Fitting a nanobody to cytochrome c oxidase assembly factor 4

The helices of this target, a butterfly homolog of cytochrome c oxidase assembly factor 4, mix oily side chains with charged ones. A binder has to shield the former from water without leaving the latter buried and unpaired. Nothing here was measured: all structures and effects on binding are model predictions.

The target: MTIKPREKVETDDDPVESMLKKAGCLDLHYKVQECINTTKDWRKCQTEVNNFKDCITKHKQEMTQLKS

The starting nanobody: EVQLLESGGGLVQAGDSLRLSCAASGRTDSIKYMGWFRQAPGKEREFVAAIVDPIDFMYYADSVKGRFTISRDNAKNTVYLQMNSLKPEDTAIYYCAADVEFDIIGLLRESGYDYWGQGTQVTVSS

The predicted pose of the binder on its target:
Amino acid sequence: MTIKPREKVETDDDPVESMLKKAGCLDLHYKVQECINTTKDWRKCQTEVNNFKDCITKHKQEMTQLKS
Amino acid sequence: EVQLLESGGGLVQAGDSLRLSCAASGRTDSIKYMGWFRQAPGKEREFVAAIVDPIDFMYYADSVKGRFTISRDNAKNTVYLQMNSLKPEDTAIYYCAADVEFDIIGLLRESGYDYWGQGTQVTVSS
Repeated sequence: MTIKPREKVETDDDPVESMLKKAGCLDLHYKVQECINTTKDWRKCQTEVNNFKDCITKHKQEMTQLKS
Repeated sequence: EVQLLESGGGLVQAGDSLRLSCAASGRTDSIKYMGWFRQAPGKEREFVAAIVDPIDFMYYADSVKGRFTISRDNAKNTVYLQMNSLKPEDTAIYYCAADVEFDIIGLLRESGYDYWGQGTQVTVSS
């Protein structure tokens, strides 16, 4: 068993993390993680998933280096 | 556990198109995101594209933007990579990868993916 936190992301330069911070969606990403870790099924986490998805959709500009 | 099987690779001419497929099996309902990586001879494996299942979010490497499209058929647990306007520089072994943790901060990194296919060769001649 391993802890899968940020051991594989050792810098603050991660492009996805930076985009989530800039859009103000990083906390919502963590809330989805917490719900999935508790329920073991993301389908039981609809509120958290929808909140995160809505945040990303609303802040499309900050995410546009993915598609612009 | 999750098993991934790529298909659709081959030898094509510059300017041609190919569609790669990655069929997932096993505990496919646990997959949170899938991606494509490629490794050219003598180079490190590099990120190509990824799709994040719960939020239908796609991300592309700059070198393939506008030419490659990632998509998912949830009914068949299959992810596709449509590769258009292929160049000799796209020659590589293409690997499908998947992860079961919802942690998309690792989306662009090999270390963000626990499950890997064996790869499919794409060769683009000039």

Numbering runs sequentially along each chain, not by an antibody scheme. Initially, the binder's CDR1 lay against target Trp42, CDR2 reached from Trp42 to Val16, and CDR3 gathered around His29 and Phe52. A script made each candidate by editing the best design so far, called the template.

The first candidate, I55F with R109T, was predicted to destabilize the complex severely. In CDR2, Ile55 had rested on target Phe52 and Lys53, while Arg109 in CDR3 formed a salt bridge with target Asp14. The variant could not be placed reliably, so either the added bulk or the lost charge might have been responsible.

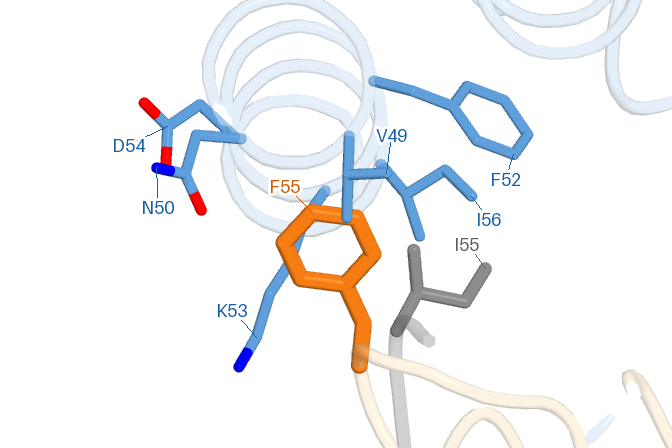
I55F overlaid on the earlier pose, with the old side chain gray, the new one orange, and target residues including Phe52 and Lys53 blue. Here and below, any dashes link polar atoms that lie close in one sampled model; the text goes by what most predictions agree on, which may be fewer bonds.

My read on I104T with G106R, both in CDR3, was a probable loss of predicted affinity. Ile104 had nestled among target Val16, Leu20, His29 and Phe52, whereas Gly106 had no regular partner. No dependable pose emerged, but a smaller, polar threonine plausibly suited that oily cluster poorly.

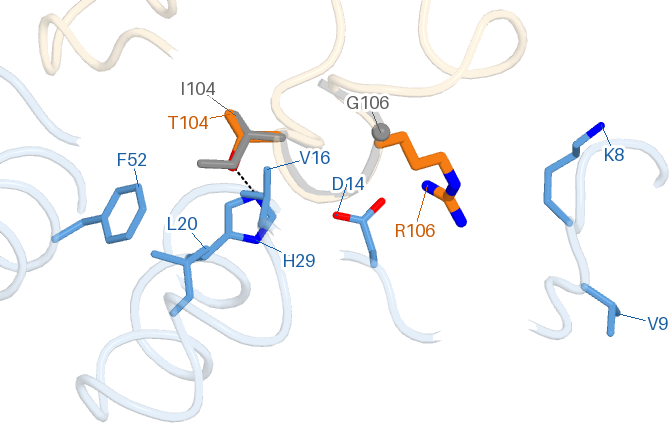
I104T and G106R near target Val16, Leu20, His29 and Phe52.

With K32L and I55P, modelled affinity fell. Lys32 in CDR1 had leaned on target Ile36 and Trp42, and Ile55 on target Phe52 and Lys53. The new arrangement was uncertain. Proline may have distorted CDR2, although its effect could not be separated from leucine's.

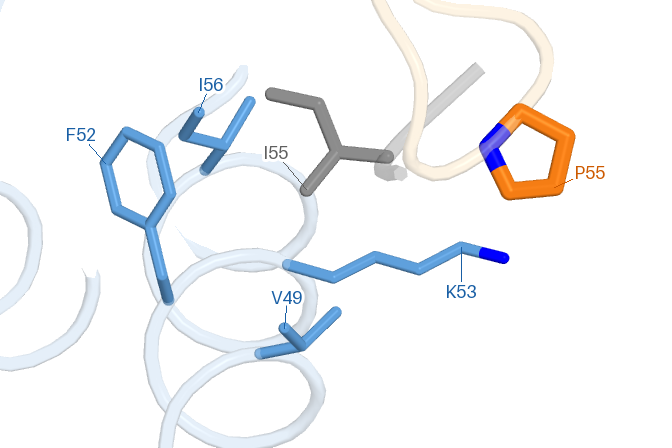
I55P overlaid on the earlier pose, beside target Phe52, Lys53 and Ile56.

As a result of D29E and F57Y, computed affinity was neither clearly gained nor lost. CDR1 position 29 gave up a glancing contact with target Arg43. As the pose shifted, the CDR2 ring at 57 kept target Ile56 and traded Leu66 for Lys60, suggesting that another aromatic could serve. The starting design remained the template.

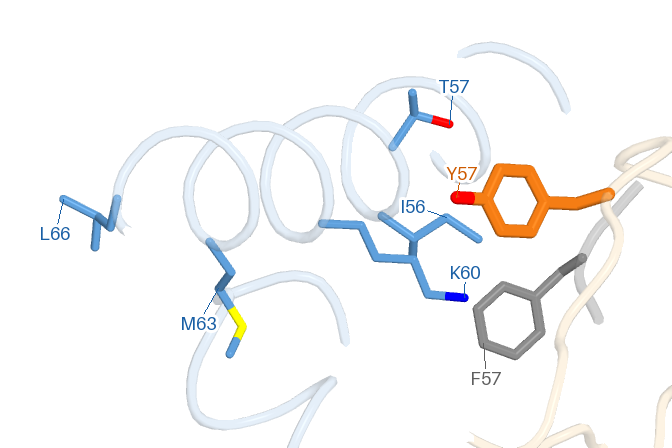
F57Y among target Ile56, Lys60, Met63 and Leu66.

The M58T and G106R candidate performed better than the template in the model, and replaced it. CDR2 position 58 went from grazing target Leu66 to grazing Gln65, and Arg106 found no steady partner. The benefit may have been indirect: binder Lys65 now met target Gln65 and binder Asp103 hydrogen-bonded to target Gln33, although binder Ile105 left target His29.

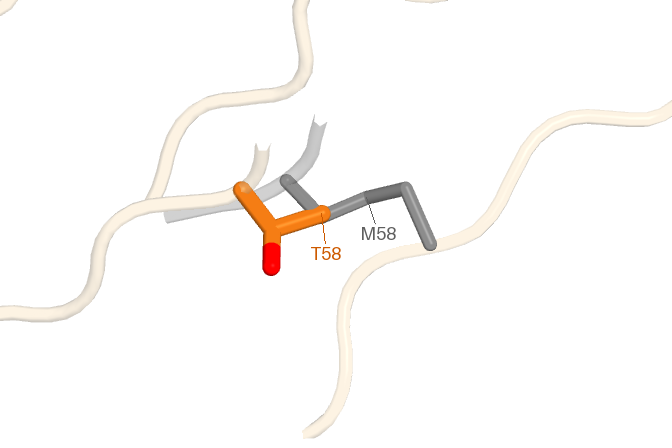
M58T, with no target residue near enough to draw.

For S111Y, the interface was predicted to bind much as before. Neither serine nor tyrosine at this CDR3 position engaged the target consistently, and the edit was dropped.

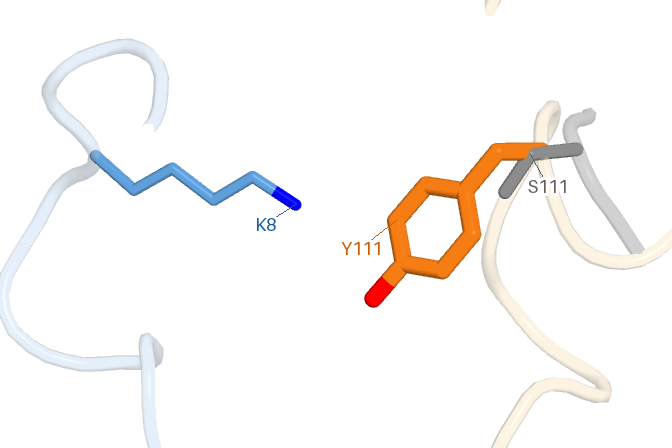
S111Y with target Lys8.

P54K stabilized the modelled complex and was carried forward. Both proline and lysine lay against target Trp42, so the contacts alone did not explain the gain. Lysine might have relaxed the CDR2 backbone or offered its positive charge to the electron-rich indole ring.

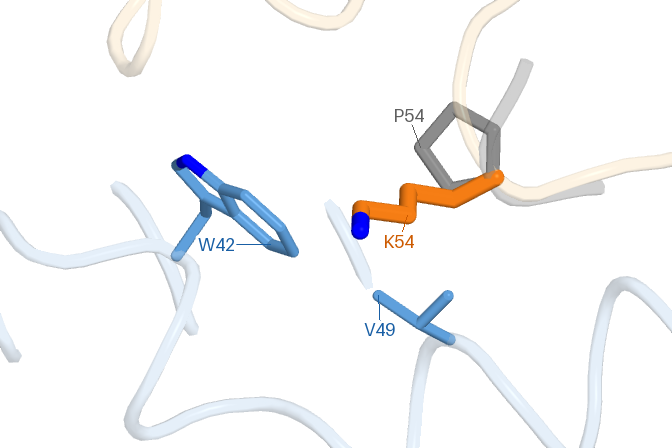
P54K beside target Trp42 and Val49.

K54I with I55L read as a likely loss in computed affinity. Ile54 still touched target Trp42, and Leu55 still met Phe52 and Lys53. CDR3 gained contacts with target His29, but binder Phe57 and Tyr59 both lost target Val16, and Phe57 lost Met63. The new shapes may have unsettled the rest of CDR2.

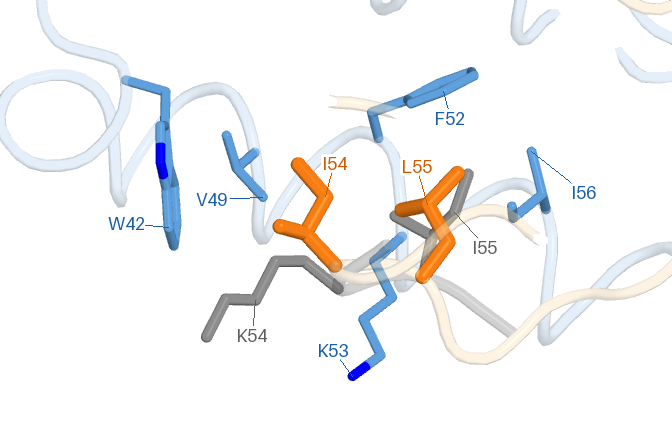
K54I and I55L with target Trp42, Phe52 and Lys53.

With T58P and Y113P, predicted affinity fell steeply. Thr58 had only brushed target Gln65, and Tyr113 in CDR3 had no lasting contact, yet the variant had no trustworthy pose. Proline restricts the backbone and removes its hydrogen-bond donor, so the damage may have been to the nanobody's own shape.

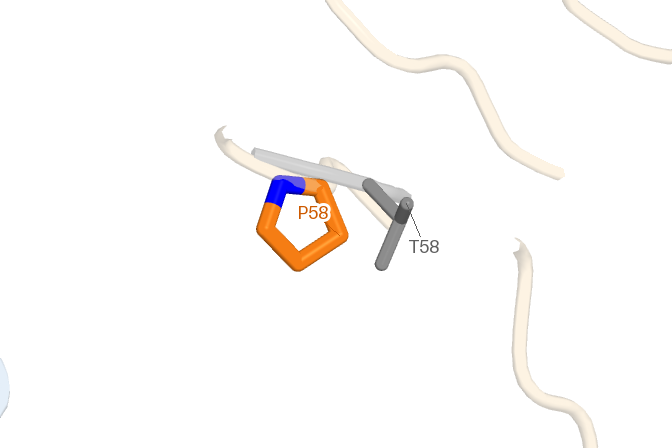
T58P, with no target residue within drawing range.

Through K32G and I105T, modelled affinity was gained, and both edits joined the template. Gly32 kept only a trace of lysine's contact with target Trp42. In CDR3, Thr105 sat against target Glu17 as isoleucine had, while binder Asp103 went from hydrogen bonding with target Gln33 to simply touching it. A small polar residue may suit the acidic Glu17, but neither edit was tested alone.

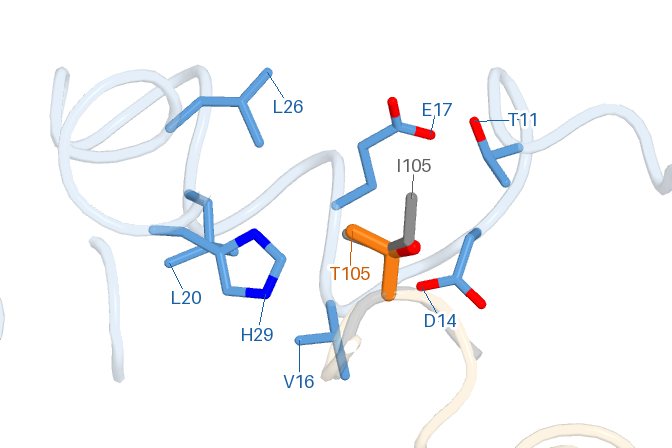
I105T near target Asp14, Glu17 and His29.

The F102S and I104A candidate was predicted to perform far worse than the template. In CDR3, Phe102 had covered target His29, Val32, Trp42 and Phe52, next to Ile104 on Val16, Leu20, His29 and Phe52. Shrinking both left no reliable pose, probably because it hollowed out the interface's hydrophobic centre.

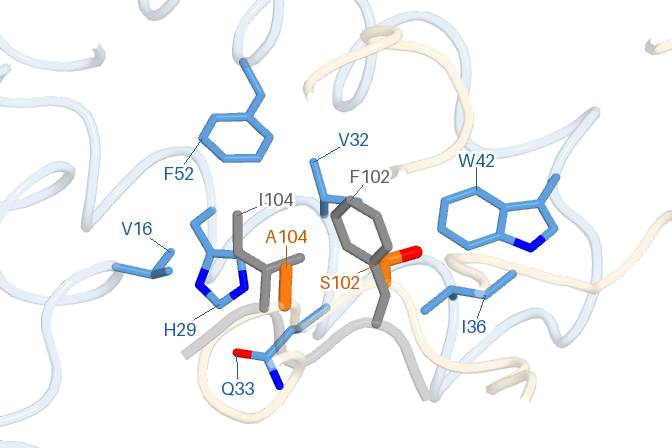
F102S and I104A overlaid on the earlier pose, with target His29, Val32 and Phe52.

For F57Q with R106K, the computed interface bound far worse. Phe57 had lain against target Met19 and Met63, whereas glutamine met Ile56 instead. Binder Tyr59 and Tyr60 also let go of target Gln65. Lys106 avoided arginine's closeness to the like-charged target Arg6, so the missing ring, a good partner for methionines, seemed the likelier cause.

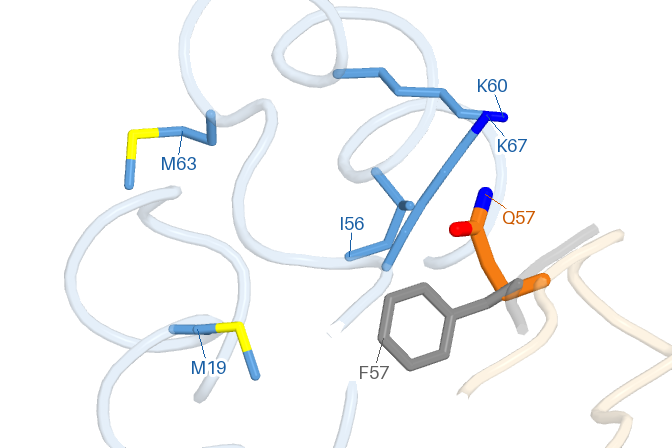
F57Q among target Met19, Ile56 and Met63.

R106T with R109Y left the complex's predicted stability about unchanged. Thr106 replaced the like-charge pairing with a hydrogen bond to target Arg6, and Tyr109 hydrogen-bonded to target Asp14, which Arg109 by then only skimmed. Binder Asp99 also formed a salt bridge with Arg6. Polar bonds to this target loop may scarcely have repaid the cost of displacing water. Neither edit was kept.

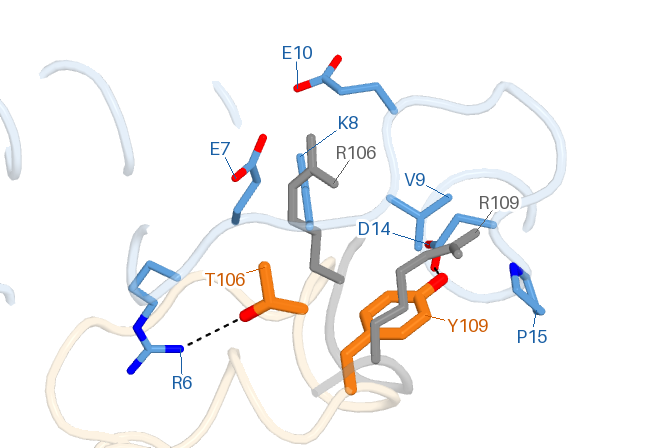
R106T and R109Y near target Arg6, Lys8 and Asp14.

My read on T105Y with R106Y was a large loss in modelled affinity. Tyr105 retained threonine's contact with target Glu17 and added Leu26, His29 and a hydrogen bond to Tyr30. Position 106 moved from target Arg6 to Lys4. The richer contacts did not explain the loss, though adjacent bulky rings may have strained CDR3.

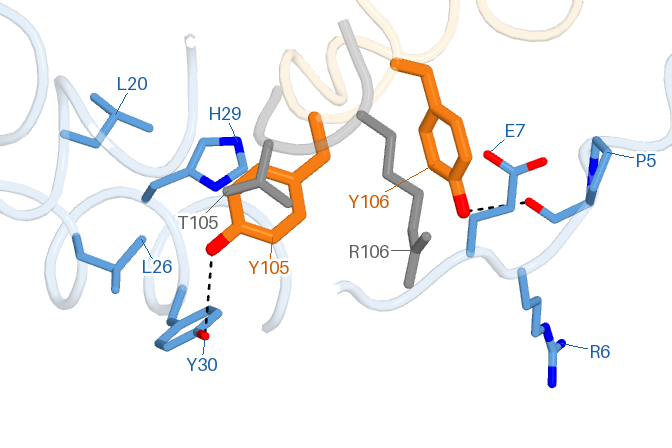
T105Y and R106Y with target Arg6, Leu26, His29 and Tyr30.

With G32L and D99A, predicted affinity rose, giving a new template. Leucine settled onto target Ile36 and Trp42, where glycine had offered almost nothing. CDR3 position 99 had no steady contact before or after. Elsewhere, binder Asp29, Asp56 and Phe102 picked up target Trp42, Lys53 and Ile36 respectively, though Phe102 left Trp42. Covering this oily patch plausibly helped, but removing the aspartate could also have mattered.

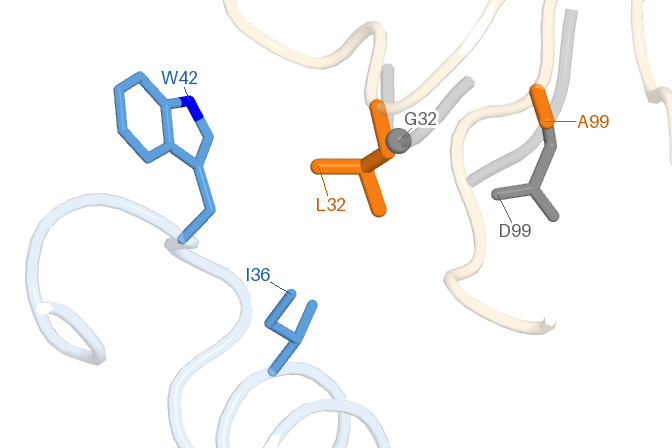
G32L and D99A, with target Ile36 and Trp42.

As a result of Y59R and L108I, computed affinity was lost. Tyr59 in CDR2 had spanned target Val16, Met19 and Gln65, but arginine kept only Val16, and framework residues Tyr60 and Lys65 lost target Gln65. CDR3 position 108 touched target Pro15 either way, pointing suspicion at the tyrosine's removal.

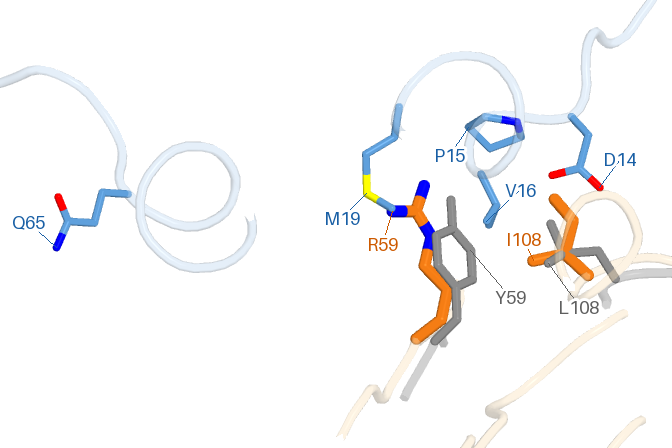
Y59R and L108I near target Pro15, Val16, Met19 and Gln65.

The Y59T and R109N candidate performed worse than the template in the model. Thr59 gave up tyrosine's partners for a faint touch on target Leu66, while Asn109, like arginine, just grazed target Asp14. The pose moved and framework contacts with target Gln65 and Leu66 disappeared, again suggesting that the ring had braced this edge.

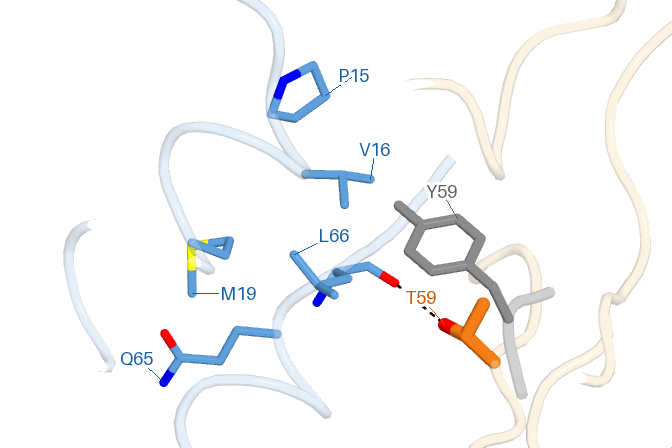
Y59T with target Val16, Met19, Gln65 and Leu66.

The best design overall carried K32L, P54K, M58T, D99A, I105T and G106R relative to the start. It was predicted to bind far better, with a confidently modelled interface.

Its sequence: EVQLLESGGGLVQAGDSLRLSCAASGRTDSILYMGWFRQAPGKEREFVAAIVDKIDFTYYADSVKGRFTISRDNAKNTVYLQMNSLKPEDTAIYYCAAAVEFDITRLLRESGYDYWGQGTQVTVSS

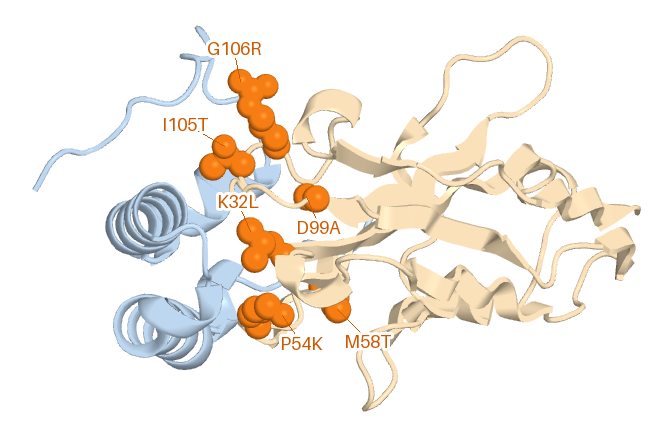
The final complex, with the target pale blue, the binder pale orange and the changed side chains as orange spheres.

The predictions favored a hydrophobic centre, with binder Phe102 and Ile104 around target His29 and Phe52, and Ile55 alongside. They favored aromatic rings at binder positions 57 and 59, facing target Val16 and Met19, with the framework holding target Gln65. Beside target Trp42, they preferred lysine at 54, the only gain traced to a single edit. Leucine at 32 and a small polar residue at 105 also fitted, though each arrived with another edit.

The predictions went against candidates that shrank the central side chains, removed the CDR2 rings, replaced Ile55, put prolines at 58 and 113, or placed tyrosines at both 105 and 106. Extra polar bonds to the target's N-terminal loop brought no clear predicted benefit, so keeping its oily helical surface covered appeared to matter more.